# A minibinder against a DUF3299 protein

The target is a DUF3299 domain-containing protein from Alphaproteobacteria. Its site combines strands with neighbouring loops, offering exposed hydrophobic side chains, backbone hydrogen-bonding groups and acidic residues.

Target sequence: MTPHPSRRAFMAFAAATLVPSAMPGRALASPYREITWQDLIPKGVPYGEIIGPGQIDAVNDTWVPEYDDNASKVNTRLDGKPVKLPGYIIPFDVTSDGVTSFMLVPYVGACIHTPPPPPNQLVFVTTEKPWPSESMWDAVWVSGRLSAKSMSTQIADVGYQIAAEKIEVYKWD

Starting binder, a helical design of 76 residues: NYKLYYLSIIRKTARLFVKKVKETPSKEKKEKIREIFSIWAEQVLEFARESGDEEFVEKVEKILEKASERLDSYLR

The two are predicted to dock like this:
Amino acid sequence: MTPHPSRRAFMAFAAATLVPSAMPGRALASPYREITWQDLIPKGVPYGEIIGPGQIDAVNDTWVPEYDDNASKVNTRLDGKPVKLPGYIIPFDVTSDGVTSFMLVPYVGACIHTPPPPPNQLVFVTTEKPWPSESMWDAVWVSGRLSAKSMSTQIADVGYQIAAEKIEVYKWD
Amino acid sequence: NYKLYYLSIIRKTARLFVKKVKETPSKEKKEKIREIFSIWAEQVLEFARESGDEEFVEKVEKILEKASERLDSYLR
């Protein structure tokens, strides 16, 4: 006498309900690939270096360094990909509600003797939801689709752009 | 030395704040932007002081003082 005849039927129902119509796999995964600043340098390309004085305007306190050819090479394999990248904010557009565009940089608070990051280590970020001004000195995660399209900004040429879909304070230093 | 690069960033960002206060019609919103500038300026001074370069600090202070005067003129 089997005391649990429904066990075989119960296991068959559970297996049948879990298999094909349950859910698509992408509903369980984060849409953003976490990348590093080194991922923004194409494979086999050295970190860009300053090779000359470039253009110096001491009257207006402006310097555009002369970089080697590596500095502007971008990783086109990341173009159009949903990514998550951590960094610091240099604001380009600020409203009463907060920052609406900025340059994301790999470090800030470095001393004045630290070389400026090359173009492939700079990301221009726009956000429709203003980032709170009280948090503009925090390190942040920026999530969105990466564009491997260079542009000029008021400060520097940047190798990448992100239209931010999400910005969060970076808490793990 | 890379100090001109950092002065360029600081000067252009200070000019951004002046422009935004000038362009913003609401006095309440102008005051909020002015407050954001003060927070930013305090952090920029801290960055400059960490360098230990007194000439750099002096240049940064002049940039911030001039921007403050311009911002305050739009808030009268």

All structures and outcomes here come from computational prediction rather than measurement, and real binding may differ. Each variant is built on the best design so far, the template, and compared with it.

## The flanks of the site

Q: Could I trouble you to judge whether L16->H, in helix 1, makes a better or a worse binder?

A: A far worse one, by prediction. Binder L16 packs against target F92 and D93, whereas the variant cannot be confidently placed on the target. A polar imidazole probably makes a poor substitute for leucine beside the phenylalanine ring.

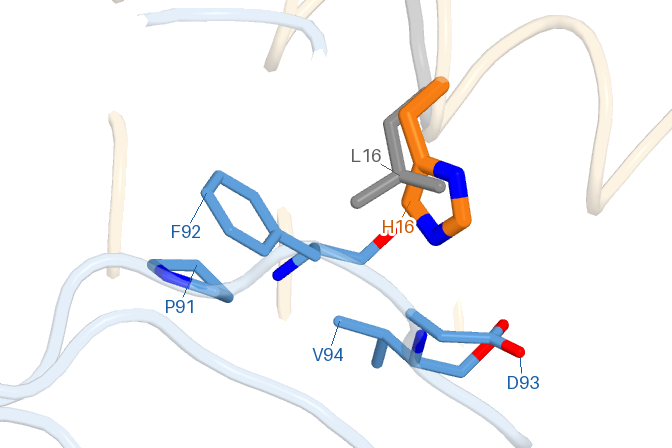
L16->H laid onto the template's pose near target F92 and D93, with the old side chain gray, the new one orange and target residues blue. In every panel, a dashed line is a polar contact in that particular model; the description keeps to bonds found in a majority of the models.

Q: True or false: K3->R, early in helix 1, costs the binder some of its binding.

A: False; predicted binding is retained. Lysine rests on target I112 and arginine only grazes it, while binder L4 picks up target W63. Without a gain, the template keeps K3.

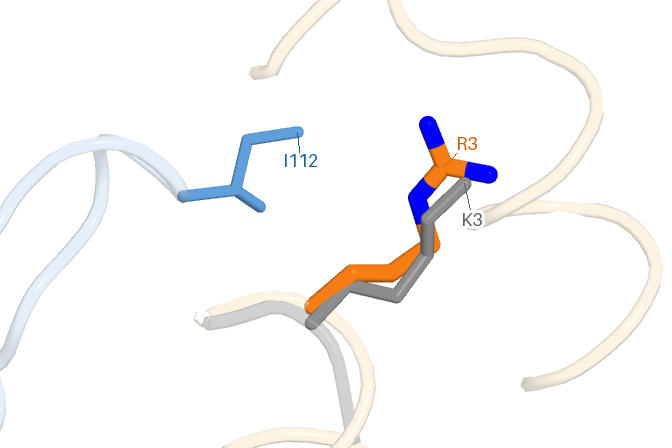
K3->R beside target I112.

Q: Rate I36->W, in helix 2: helps, hurts, or neutral?

A: It hurts badly in the prediction. Isoleucine sits against target V94 and S133, and with tryptophan no reliable complex emerges. The large indole likely finds too little room there.

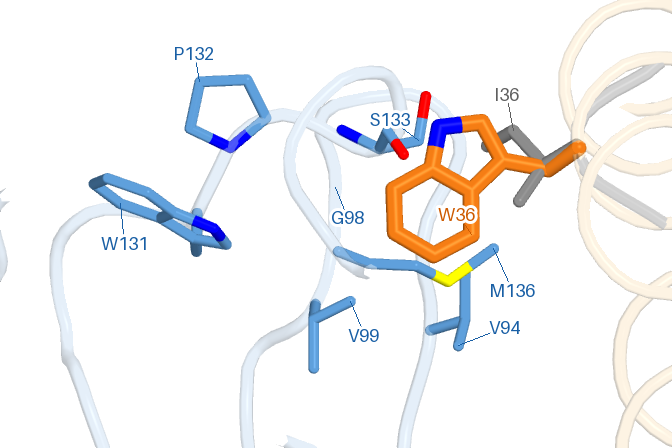
I36->W laid onto the template's pose near target V94, S133 and M136.

## Helix 2 and the acidic edge

Q: Is F47->L, in helix 2, predicted to strengthen or weaken binding?

A: To strengthen it. Phenylalanine leans on target I112, while leucine settles against target V108, A110 and W137. Elsewhere, binder Y2 reaches target I112, binder Y6 reaches target C111, and the binder's S51 backbone hydrogen-bonds to target H113. A smaller, more flexible side chain may let the helix seat better. This variant becomes the template.

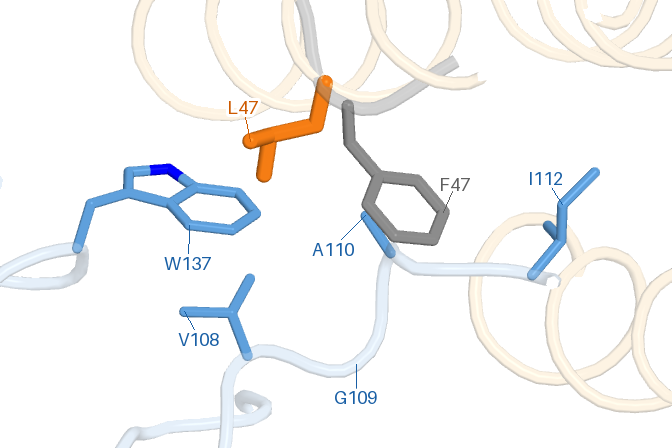
F47->L among target V108, A110, I112 and W137.

Q: Does L47->D give us a better or a worse binder?

A: A much worse one, computationally. Leucine's packing on target V108, A110 and W137 gives way to an uncertain pose. Stripping water from a carboxylate beside these nonpolar groups is probably too costly.

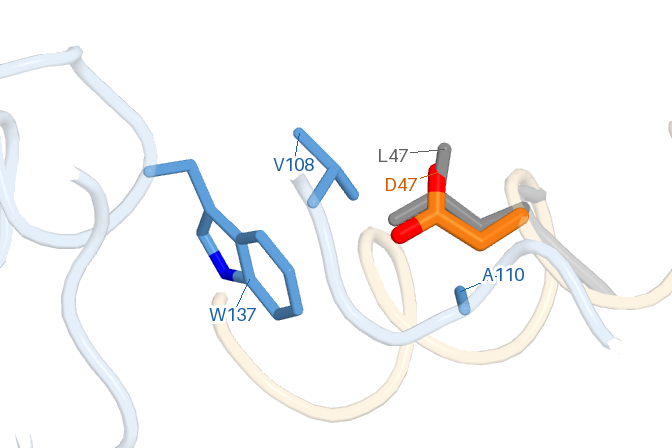
L47->D laid onto the template's pose near target V108, A110 and W137.

Q: True or false: R11->Y in helix 1, together with I36->W, sacrifices binding.

A: True; the predicted loss is large. In the template, binder R11 forms a salt bridge with target D61, and binder I36 touches target S133. The variant has no dependable pose. Since I36->W is already very damaging alone, we learn little about tyrosine at 11.

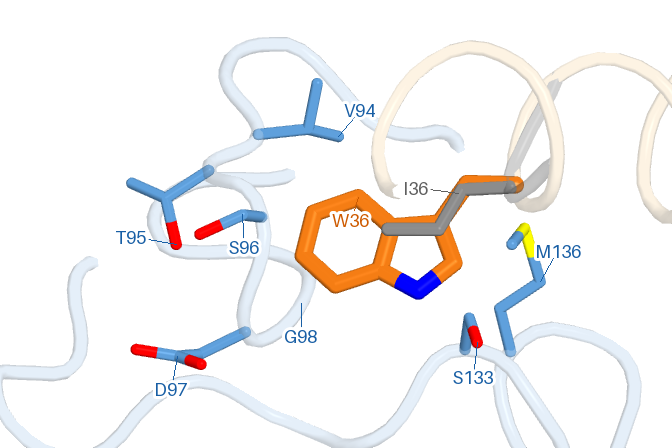
I36->W laid onto the template's pose near target V94, S96, S133 and M136.

## The N-terminus and the rim

Q: Does N1->S, at the binder's tip, help, hurt, or do neither?

A: It is predicted to help. Asparagine lies on target W63, whereas serine merely brushes target I112. Its neighbour Y2 gains packing on target I50 and a backbone-to-backbone hydrogen bond with target I112, and binder I36 reaches target M136. Some contacts go, including the bond from binder S51 to target H113. The benefit plausibly comes from letting Y2 settle, and S1 joins the template.

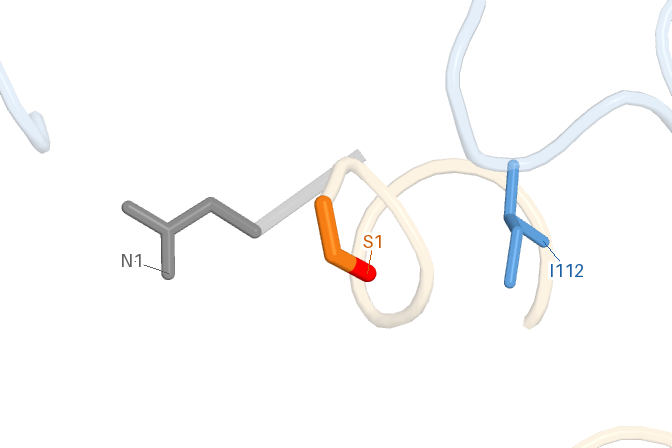
N1->S near target I112, with the old binder laid onto the new pose.

Q: Should K20->R in helix 1, with S51->T in helix 2, strengthen or weaken binding?

A: Neither; predicted binding stays about the same. Arginine preserves lysine's salt bridge to target D93 and its packing on target V94. Threonine touches target I112 as serine does, though binder L47 loses target A110. These conservative substitutions are not kept.

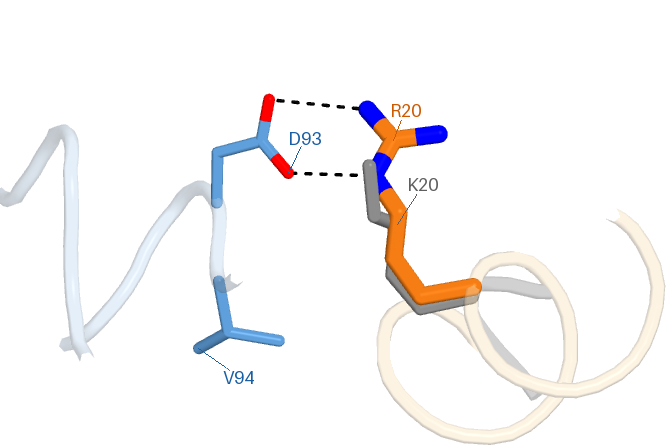
K20->R beside target D93 and V94.

Q: Would you call the binder better or worse with K29->D and Q43->K, both in helix 2?

A: Better, by prediction. Aspartate keeps lysine's contact with target S96 and adds a hydrogen bond, a natural pairing for carboxylate and hydroxyl. K43 lies on target W137 as glutamine does. Binder Y5 gains target P65, binder W40 gains target P91, and binder R11 bonds to the target's N60 backbone, while binder R15 loses its salt bridge to target D61. We cannot divide the credit, and both substitutions enter the template.

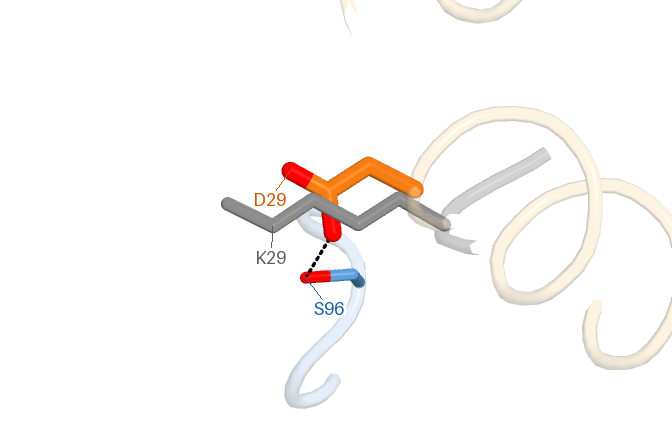
K29->D beside target S96.

## The proline-rich loop and the N60–D61 edge

Q: True or false: combining Y2->E, in the N-terminal loop, with I36->G costs binding.

A: True; much of the predicted binding is lost. Binder Y2 spreads across target I50, W63 and I112 through P116, but glutamate only skims target I56. Glycine gives up isoleucine's packing on target S133 and M136, scarcely reaching target V108. The pose moves, and binder K3 and Y5 lose contacts too. Either loss of nonpolar surface could be responsible, and glycine may also loosen the helix.

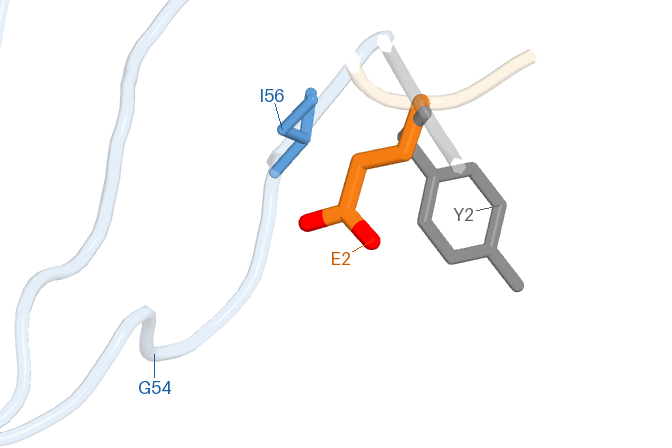
Y2->E near target G54 and I56, with the old binder laid onto the new pose.

Q: Rate Y2->F with R11->H: helps, hurts, or neutral?

A: Neutral, as modelled. Phenylalanine reproduces tyrosine's packing and backbone bond, suggesting that the hydroxyl is dispensable. Histidine hardly reaches target N60 and D61, giving up arginine's hydrogen bond and salt bridge. The template stands.

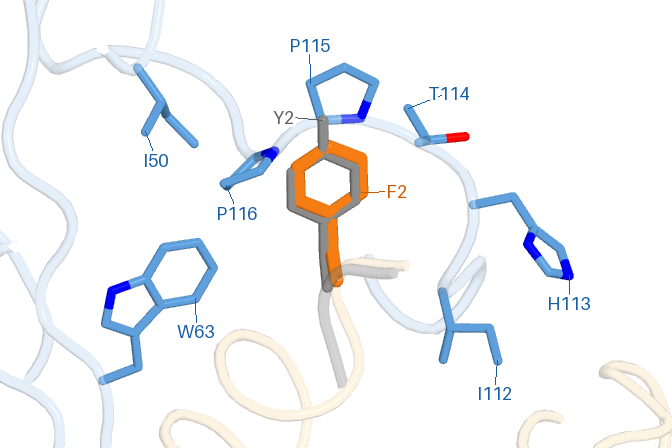
Y2->F against target I50, W63 and I112 through P116.

Q: Is R11->Q expected to strengthen or weaken binding?

A: Neither; it should stay about the same. Glutamine keeps the bond to the target's N60 backbone but drops the salt bridge to target D61. Binder Y6 and S8 gain bonds to the backbones of target C111 and W63, respectively, which may compensate. The salt bridge looks optional, although the template retains R11.

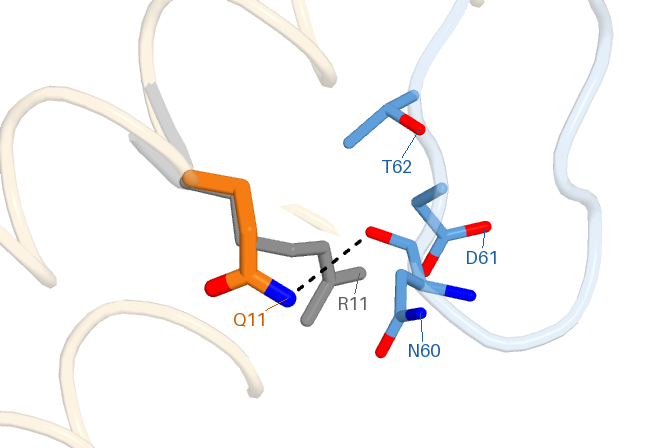
R11->Q beside target N60, D61 and T62.

## Helix 2 along the target's loops

Q: Could you say whether L47->N makes a better or a worse binder?

A: Neither; the two are predicted to be comparable. Asparagine trades leucine's packing on target V108, A110 and W137 for contact with target G109, so that packing is apparently not essential. Asparagine resembles aspartate in shape, which points to charge as the trouble with L47->D. Leucine stays.

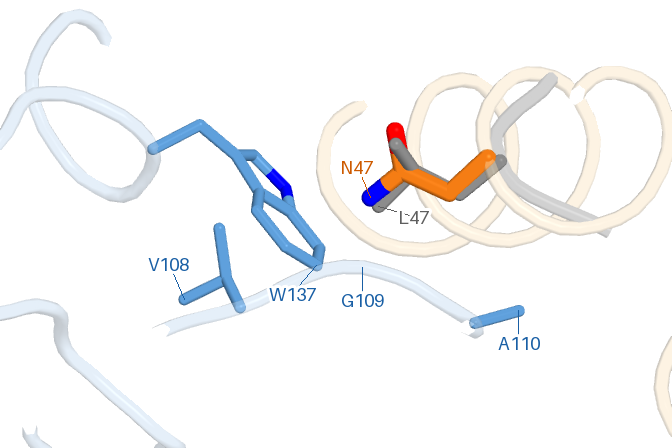
L47->N near target V108, G109, A110 and W137.

Q: True or false: K32->N, in helix 2, gives up some binding.

A: False; binding holds in the prediction. Both side chains rest on target S96, a contact that seems to need no positive charge. The template keeps K32.

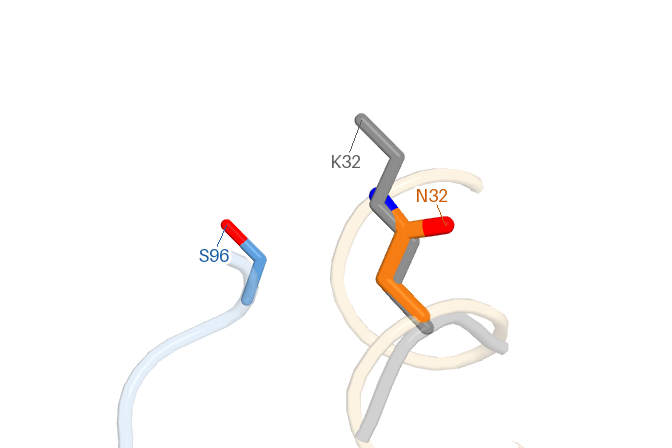
K32->N beside target S96.

Q: How would you rate L47->F on the present template: helpful, harmful, or neutral?

A: Harmful, by prediction. The ring meets target G109 in place of V108, A110 and W137, and binder R15 replaces R11 in bonding to the target's N60 backbone. Asparagine makes the same trade of contacts at 47 without penalty, so the ring's bulk and rigidity are the likelier cause.

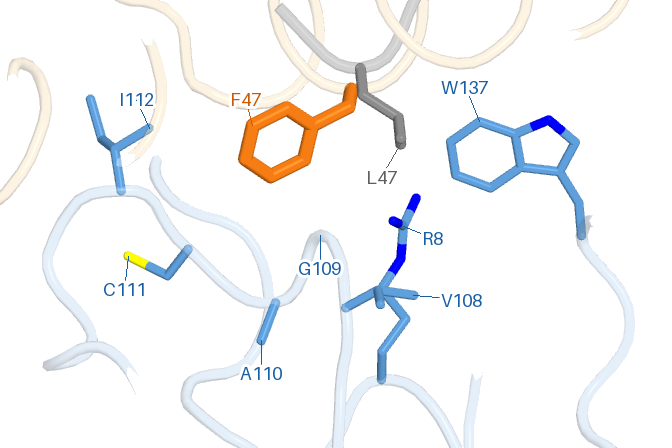
L47->F near target V108 through I112 and W137.

## The face of helix 1

Q: Is R15->E in helix 1, paired with L47->R, predicted to strengthen or weaken binding?

A: Neither; it changes little. Glutamate loses arginine's hydrogen bond to target N60 and finds no lasting partner, while R47 only grazes target V108 and A110. Binder S8, K20 and I36 gain contacts, perhaps offsetting this. Arginine's long, flexible chain may keep its charge in water, as aspartate cannot. Neither substitution is adopted.

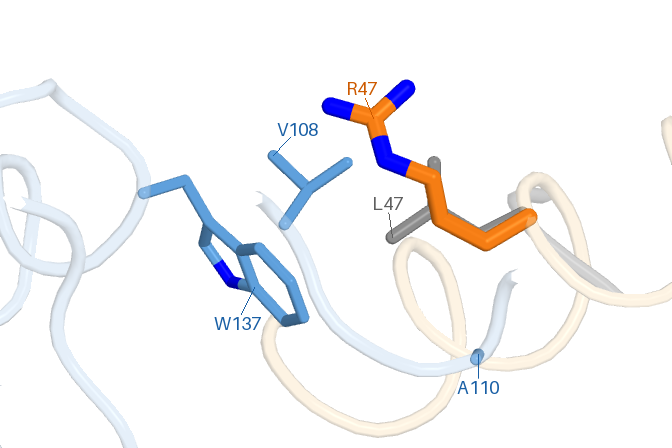
L47->R near target V108, A110 and W137.

Q: Does R15->F leave us with a better or a worse binder?

A: Neither; the prediction is comparable. The hydrogen bond to target N60 disappears and the ring makes no stable contact, so position 15 appears to contribute little. The template is unchanged.

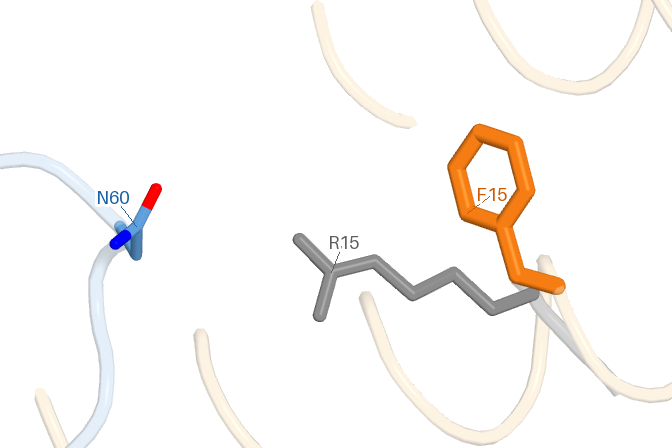
R15->F near target N60.

Q: True or false: Y6->F with K12->G, both in helix 1, costs binding.

A: True; predicted binding falls. Binder Y6 packs on target G109, C111 and I112 and bonds to the target's T114 backbone, while phenylalanine holds no persistent contact. Glycine loses lysine's bond to the target's Q154 backbone and its packing on target I155. Binder Y2 also slips from target I50 and W63 and loses its backbone bond. The missing hydroxyl, the missing lysine or a looser helix could each contribute.

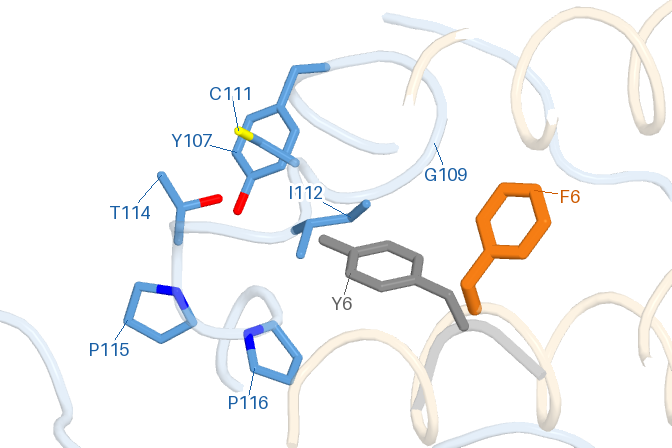
Y6->F near target G109, C111, I112 and T114.

## The whole interface

The best design carries N1->S, K29->D, Q43->K and F47->L. It has a confidently modelled interface and is predicted to bind far better than the starting design.

Final sequence: SYKLYYLSIIRKTARLFVKKVKETPSKEDKEKIREIFSIWAEKVLELARESGDEEFVEKVEKILEKASERLDSYLR

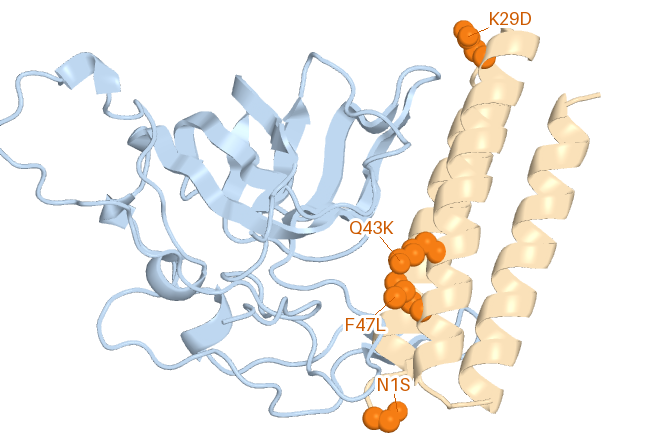
The final complex, with the target pale blue, the binder pale orange and side chains that differ from the start as orange spheres.

So what does this target want? The predictions favor an aromatic ring at binder position 2, across target W63 and the I112–P116 loop, with serine preferred to asparagine just before it. They favor keeping Y6 and K12, which hydrogen-bond to the target's backbone, though these are tested only together. Binder L16 on target F92 and binder I36 by target M136 supply moderately sized aliphatic packing.

At binder position 47, beside target V108, A110 and W137, the predictions prefer leucine to phenylalanine and tolerate asparagine. They also favor the binder pair D29 and K43, against target S96 and W137. Binder positions 3, 11, 15 and 32 look more forgiving.

The substitutions to avoid, by these predictions, are histidine at 16, tryptophan at 36, aspartate or phenylalanine at 47, and the combinations Y2->E with I36->G and Y6->F with K12->G.